User: The target is a bacterial DUF3870 domain-containing protein: MKEIKTVYFISYAKLPNNTSAGALLDYIGLGLYIDYQSGMIEDVAITLLTDEAKLYLKDLMVGFNLHERPLDELVQRIEFHYHGMSQKAIIVVLKAVYERYCHWKKENPTI
The starting binder is an antibody Fv: VH: QVQLVQSGAEVRKPGASVKVSCKASGDFFGDAAVSWVRQAPGQGLEWMGGIIPSKGTINYAQAFQGRVTITANESTSTAYMELSSLRSEDTAIYYCARTLRSQNFFAFWGAGTLVTVSS VL: DIQMTQSPSTLSASIGDRVTITCRASEGISSYLAWYQQKPGKAPKLLIYKASWLFSGAPSRFSGSGSGTDFTLTISSLQPDDFATYYCQQYYSYPFTFGGGTKLEIK
How does it sit?

Model: All structures and binding effects here are computed, not measured. Numbering runs sequentially along each chain, with H: for heavy, L: for light and no prefix for the target.

CDR-H3 lies against Met40, Asp43 and the stretch from Lys58 to Val62. CDR-L2 and the neighbouring framework cover Asp59, Leu60, the loop from Gly63 to Arg69, and Arg77. CDR-L1 also reaches Asp59, while CDR-H1 meets Thr6, Tyr33 and Glu42.

User: H:Phe29 grazes Lys2, and H:Gln103 rests against Val62, hydrogen-bonding to the backbone of Asp59 and Val62. How would binding shift with H:F29W/H:Q103I?

Model: It would likely weaken sharply, and no reliable pose emerges. Isoleucine's side chain cannot make those hydrogen bonds, a plausible cause, though the bulkier tryptophan may contribute.

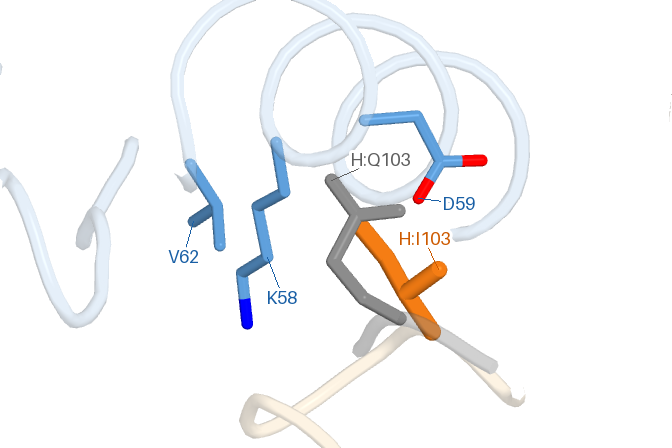
H:Q103I beside Lys58, Asp59 and Val62, with the old side chain gray, the new one orange and target residues blue. Dashes in these pictures mark polar contacts in a single prediction; the text follows the consensus of the predictions, so the two can differ.

User: H:Asp27 hydrogen-bonds to Thr6 near the like-charged Glu42, H:Arg101 forms a salt bridge with Asp43, and L:Tyr49 hydrogen-bonds to the Gly63 backbone. Is binding gained or reduced with H:D27E/H:R101S/L:Y49S?

Model: Greatly reduced, the prediction says, with no dependable placement. The serines are probably too short to replace those interactions, and glutamate retains the unfavorable charge near Glu42.

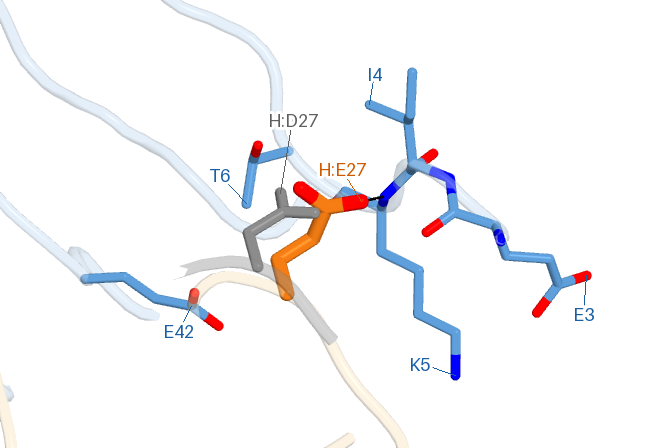
H:D27E with Thr6, Glu42 and nearby target residues.

User: Next to H:Asp27 and its bond to Thr6, H:Phe28 leans on Tyr33 and Glu42. Would the H:D27F/H:F28T variant bind less well than the best design so far?

Model: Yes, it is predicted to bind far less well, and its position is uncertain. Moving the ring one place earlier may sacrifice both the hydrogen bond and the fit against Tyr33.

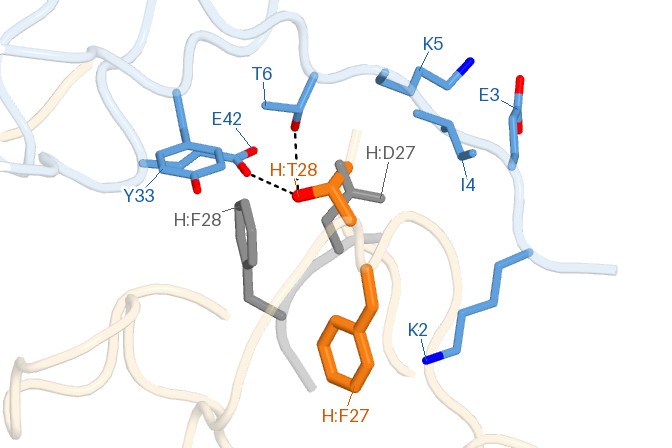
H:D27F/H:F28T near Thr6, Tyr33 and Glu42.

User: L:Leu54 touches Arg69. Does H:D27Y/L:L54A, which also replaces the aspartate at Thr6, bind more tightly?

Model: No, much less tightly in the prediction, which settles on no pose. Tyrosine may crowd Thr6, or alanine may leave Arg69 uncovered. Relieving the repulsion near Glu42 apparently isn't enough.

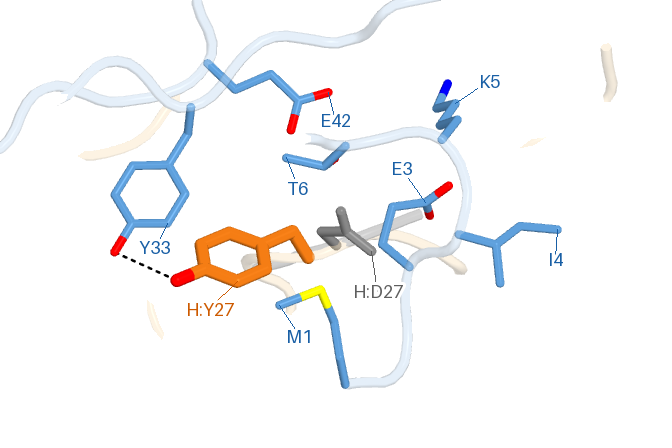
H:D27Y near Thr6, Tyr33 and Glu42.

User: L:Leu54 meets Arg69, and L:Phe55 meets Met40. How would binding shift with L:L54Y/L:F55Y?

Model: It would probably not shift, so the starting design stays. Each tyrosine keeps its predecessor's partner, suggesting room for these rings. Elsewhere, H:Phe28 loses Tyr33 and L:Ser56 sits less snugly against Asn65.

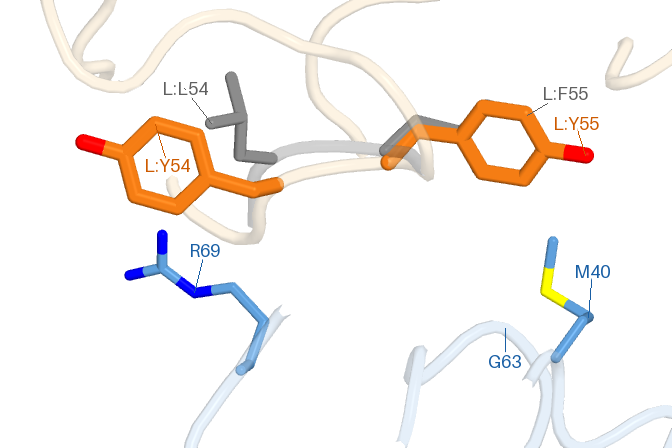
L:L54Y/L:F55Y with Met40, Gly63 and Arg69.

User: H:Phe28 lies against Tyr33 and Glu42, and H:Gln103 holds the backbone of Asp59 and Val62. Is binding gained or reduced with H:F28K/H:Q103R?

Model: The computed binding is greatly reduced, without a trustworthy pose. Positive charges look suited to these acidic neighbours, but lysine gives up the ring, and arginine may be too long for glutamine's backbone bonds.

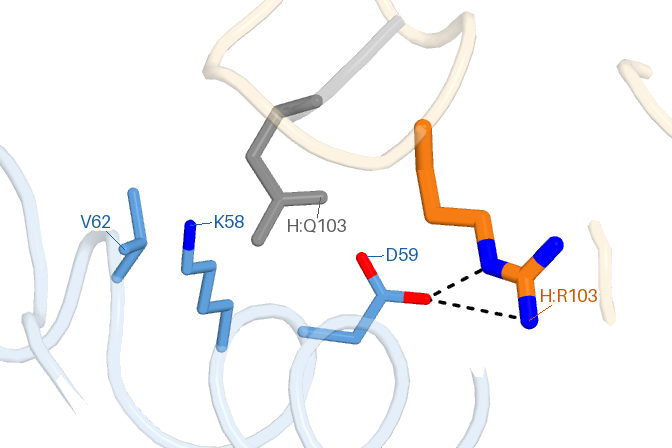
H:Q103R beside Lys58, Asp59 and Val62.

User: H:Arg101 pairs with Asp43, and L:Ser56 hydrogen-bonds to Asn65 and Glu68. Would H:R101N/L:S56R bind less well?

Model: Yes, far less well by prediction, and the complex is poorly defined. Asparagine cannot form the salt bridge, while arginine may not fit where serine tucks against the loop.

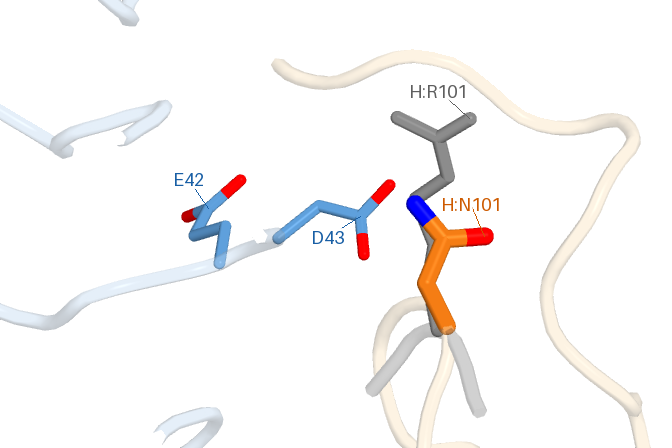
H:R101N near Glu42 and Asp43, overlaid on the earlier design's pose.

User: H:Ser102 touches Lys58, and H:Phe108 touches Met40. Does H:S102H/H:F108A bind more tightly than the best design so far?

Model: Yes, it is predicted to bind more tightly, and both mutations carry forward. H:His102 keeps the Lys58 contact and adds a hydrogen bond to Asp43, while H:Ala108 makes no lasting contact. Histidine's longer reach is a plausible reason, but neither mutation is tested alone.

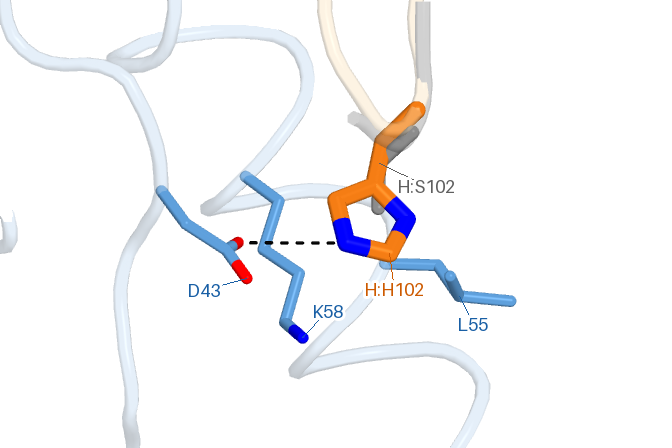
H:S102H with Asp43, Leu55 and Lys58.

User: In this design L:Tyr49 hydrogen-bonds to Arg77, and H:Arg101 still pairs with Asp43. How would binding shift with H:R101E/L:Y49F?

Model: It would likely weaken a great deal, with no convincing pose. Glutamate puts a negative charge beside Glu42 and Asp43, and phenylalanine lacks tyrosine's hydrogen-bonding hydroxyl. Either could be responsible.

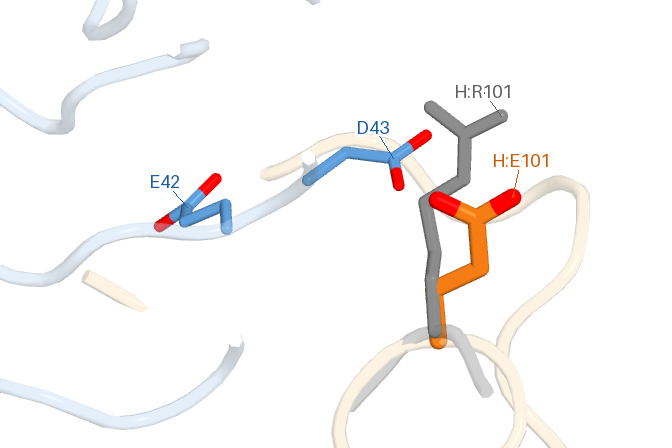
H:R101E near Glu42 and Asp43, overlaid on the earlier design's pose.

User: H:His102 contacts Asp43 and Lys58, and L:Trp53 lies against Leu60 and Arg77. Is binding gained or reduced with H:H102S/L:W53Y?

Model: Heavily reduced in the prediction, which cannot place the binder reliably. Serine probably forfeits the bond to Asp43. Since the starting design docks with serine there, the smaller ring at L:53 is also suspect, although H:108 now differs too.

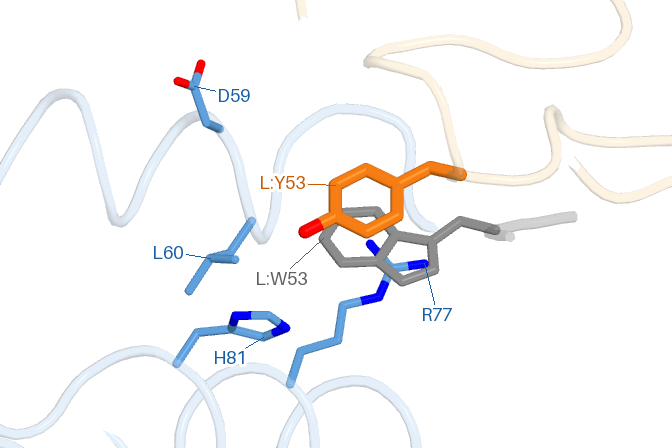
L:W53Y with Asp59, Leu60, Arg77 and His81.

User: H:Phe29 hardly reaches Lys2, while H:Gln103 bonds to the backbone of Asp59 and Val62. Would H:F29L/H:Q103I bind less well?

Model: Yes, it is expected to bind much less well, with no settled pose. Isoleucine has now fared poorly with two different partners, which points toward the lost backbone bonds. Both variants also replace H:Phe29, however, so doubt remains.

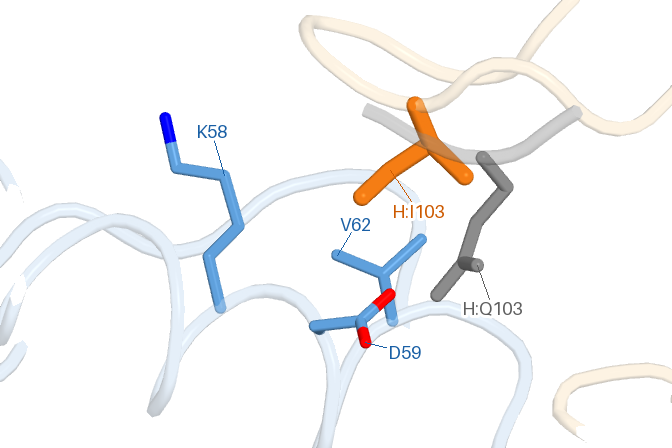
H:Q103I beside Lys58, Asp59 and Val62.

User: H:Gly30 has no stable target contact, L:Lys50 forms a salt bridge with Asp59, and L:Leu54 touches Arg69. Does H:G30L/L:K50R/L:L54Y bind more tightly?

Model: Yes, more tightly according to the prediction, and all three carry forward. L:Arg50 keeps the salt bridge, L:Tyr54 lies against Arg69, and H:Leu30 makes no persistent contact. The partners are unchanged, so contacts alone don't explain the gain. Arginine may grip the carboxylate better, or leucine may steady its loop.

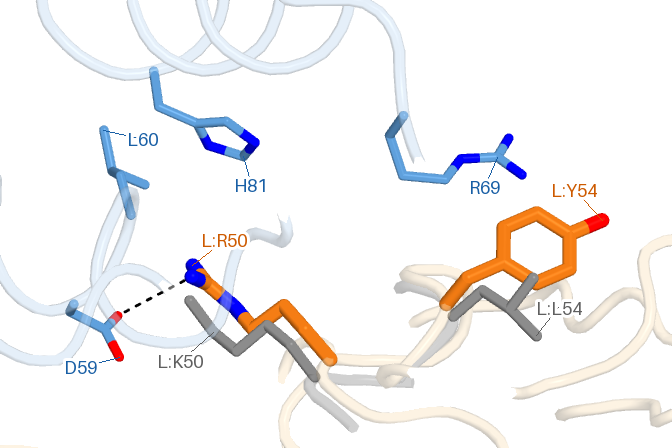
L:K50R/L:L54Y with Asp59, Leu60, Arg69 and His81.

User: H:Phe29 now has no regular target contact, and L:Tyr49 hydrogen-bonds to both the Gly63 backbone and Arg77. How would binding shift with H:F29L/L:Y49G?

Model: It would probably weaken severely, and no clear pose appears. Glycine removes the side chain linking those target residues, the likelier cause, though H:Phe29 could help shape its own loop.

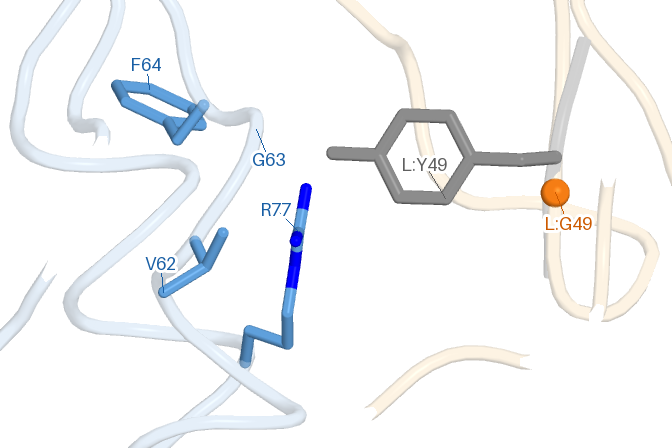
L:Y49G with Val62, Gly63, Phe64 and Arg77.

User: L:Tyr49 links Gly63 and Arg77, L:Arg50 pairs with Asp59, and L:Ser56 hydrogen-bonds to Asn65. Is binding gained or reduced with L:Y49H/L:R50Y/L:S56T?

Model: Predicted binding is much reduced, and the placement is unreliable. Histidine has less reach than tyrosine, the charge facing Asp59 disappears, and threonine adds a branch beside the loop. Their effects can't be separated.

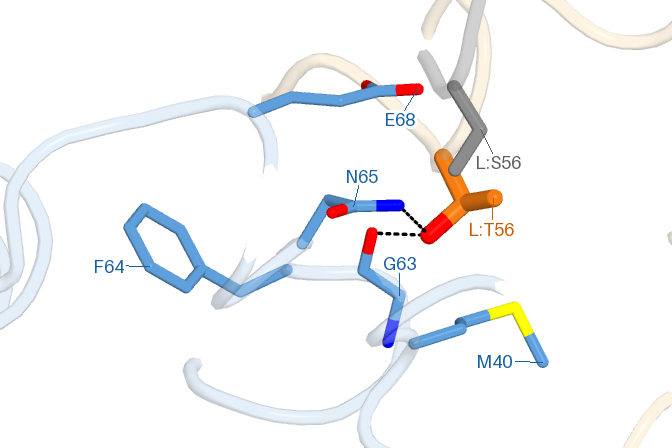
L:S56T near Met40, Asn65 and Glu68.

User: L:Arg50 pairs with Asp59, L:Trp53 covers Leu60 and Arg77, and L:Phe55 meets Met40. Would L:R50S/L:W53E/L:F55I bind less well?

Model: Yes, far less well as modelled, with no credible pose. Losing a salt bridge and both rings probably strips away much of the light chain's hold, and glutamate suits the nonpolar Leu60 poorly.

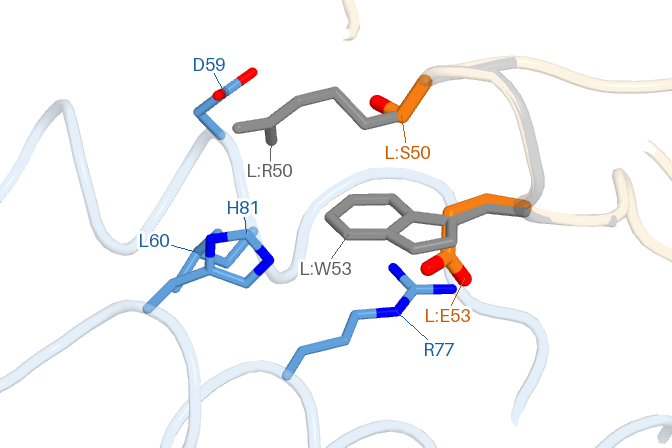
L:R50S/L:W53E near Asp59, Leu60, Arg77 and His81, overlaid on the earlier design's pose.

User: H:Gly26 just brushes Lys2, and L:Tyr49 bonds to Gly63 and Arg77. Does H:G26L/L:Y49R bind more tightly than the best design so far?

Model: No, about as tightly in the prediction, so neither mutation is kept. The pose shifts. H:Leu26 touches Glu3, while L:Arg49 hydrogen-bonds to the backbone of Asp59 and Val62 and forms a salt bridge with Asp59, though it sits near the positive Arg77.

H:His102 gains contact with Leu55, and L:Trp53 with Asp59 and His81. Meanwhile H:Leu100 leaves Met40, H:Arg101 fits less closely against Asp43, and H:His102 loses its bond to that residue. The gains and losses seem to cancel.

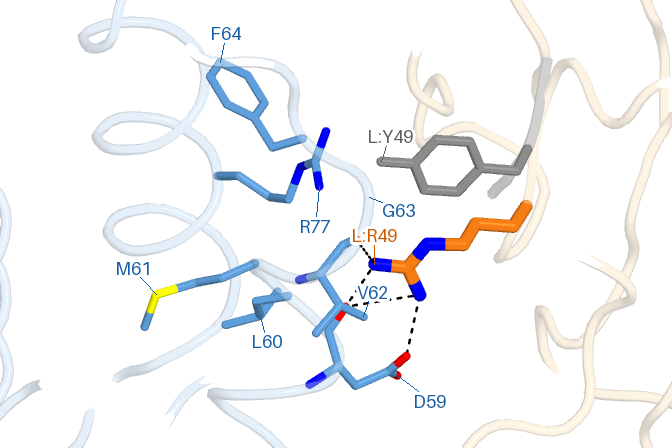
L:Y49R with Asp59, Val62, Gly63 and Arg77.

User: L:Tyr49 bonds to Gly63 and Arg77, and L:Trp53 rests against Leu60 and Arg77. How would binding shift with L:Y49E/L:W53E?

Model: It would likely weaken greatly, leaving the pose unresolved. Glutamates might attract Arg77, but they also approach the acidic Asp59 and replace broad aromatic surfaces, which probably costs more.

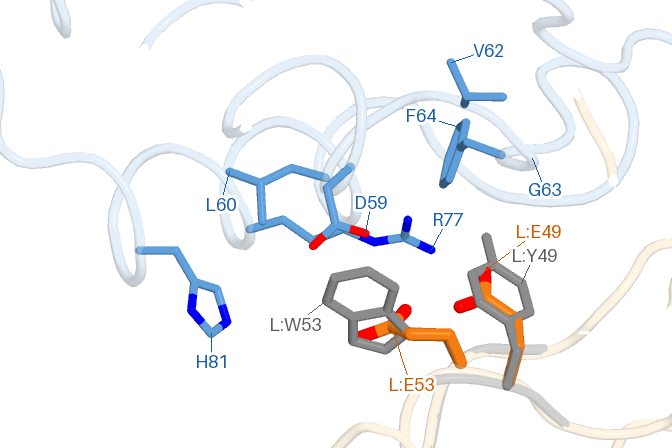
L:Y49E/L:W53E near Asp59, Leu60, Gly63 and Arg77, overlaid on the earlier design's pose.

User: Which design is best overall?

Model: The one carrying H:G30L/H:S102H/H:F108A/L:K50R/L:L54Y. It is predicted to bind far better than the start, with a confidently modelled interface.
Its sequence is: VH: QVQLVQSGAEVRKPGASVKVSCKASGDFFLDAAVSWVRQAPGQGLEWMGGIIPSKGTINYAQAFQGRVTITANESTSTAYMELSSLRSEDTAIYYCARTLRHQNFFAAWGAGTLVTVSS VL: DIQMTQSPSTLSASIGDRVTITCRASEGISSYLAWYQQKPGKAPKLLIYRASWYFSGAPSRFSGSGSGTDFTLTISSLQPDDFATYYCQQYYSYPFTFGGGTKLEIK

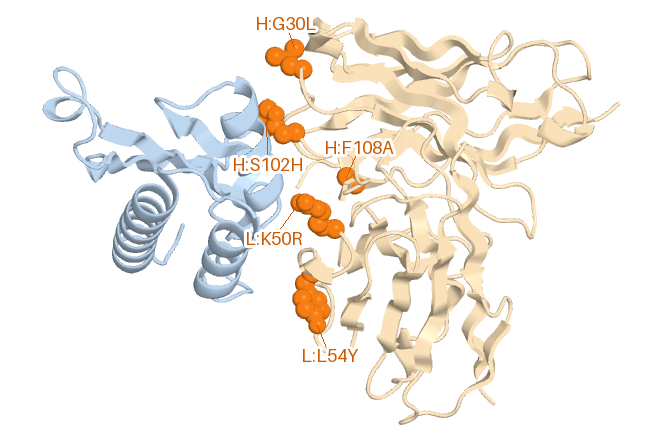
The final complex, with the target pale blue, the binder pale orange and side chains that differ from the start as orange spheres.

User: What does this target want from a binder?

Model: The predictions favor positive and hydrogen-bonding side chains facing its aspartates. Asp43 takes H:Arg101 and H:His102, while Asp59 takes L:Arg50 and L:Tyr32. The exposed backbone from Asp59 to Gly63 suits donors with the right reach, namely H:Gln103 and L:Tyr49, which also bonds to Arg77. Arginine is tolerated at L:49 in a variant with a shifted pose.

They also favor large nonpolar or aromatic side chains: H:Leu100 against Met40 and Val62, L:Phe55 against Met40, L:Trp53 over Leu60 and Arg77, and L:Tyr54 beside Arg69. The small L:Ser56 and the backbone of L:Gly57 bond to Asn65 and Glu68. The ring at H:108 appears dispensable, at least alongside H:His102.

They argue against acids near Asp43 or Asp59, losing the positive charge at H:101 or L:50, shrinking L:49 or L:53, and replacing H:Gln103. Variants altering H:27 to H:29 also fare poorly, although those residues make no steady contact in the final model. Every variant combines mutations, so these preferences for single positions remain inferences.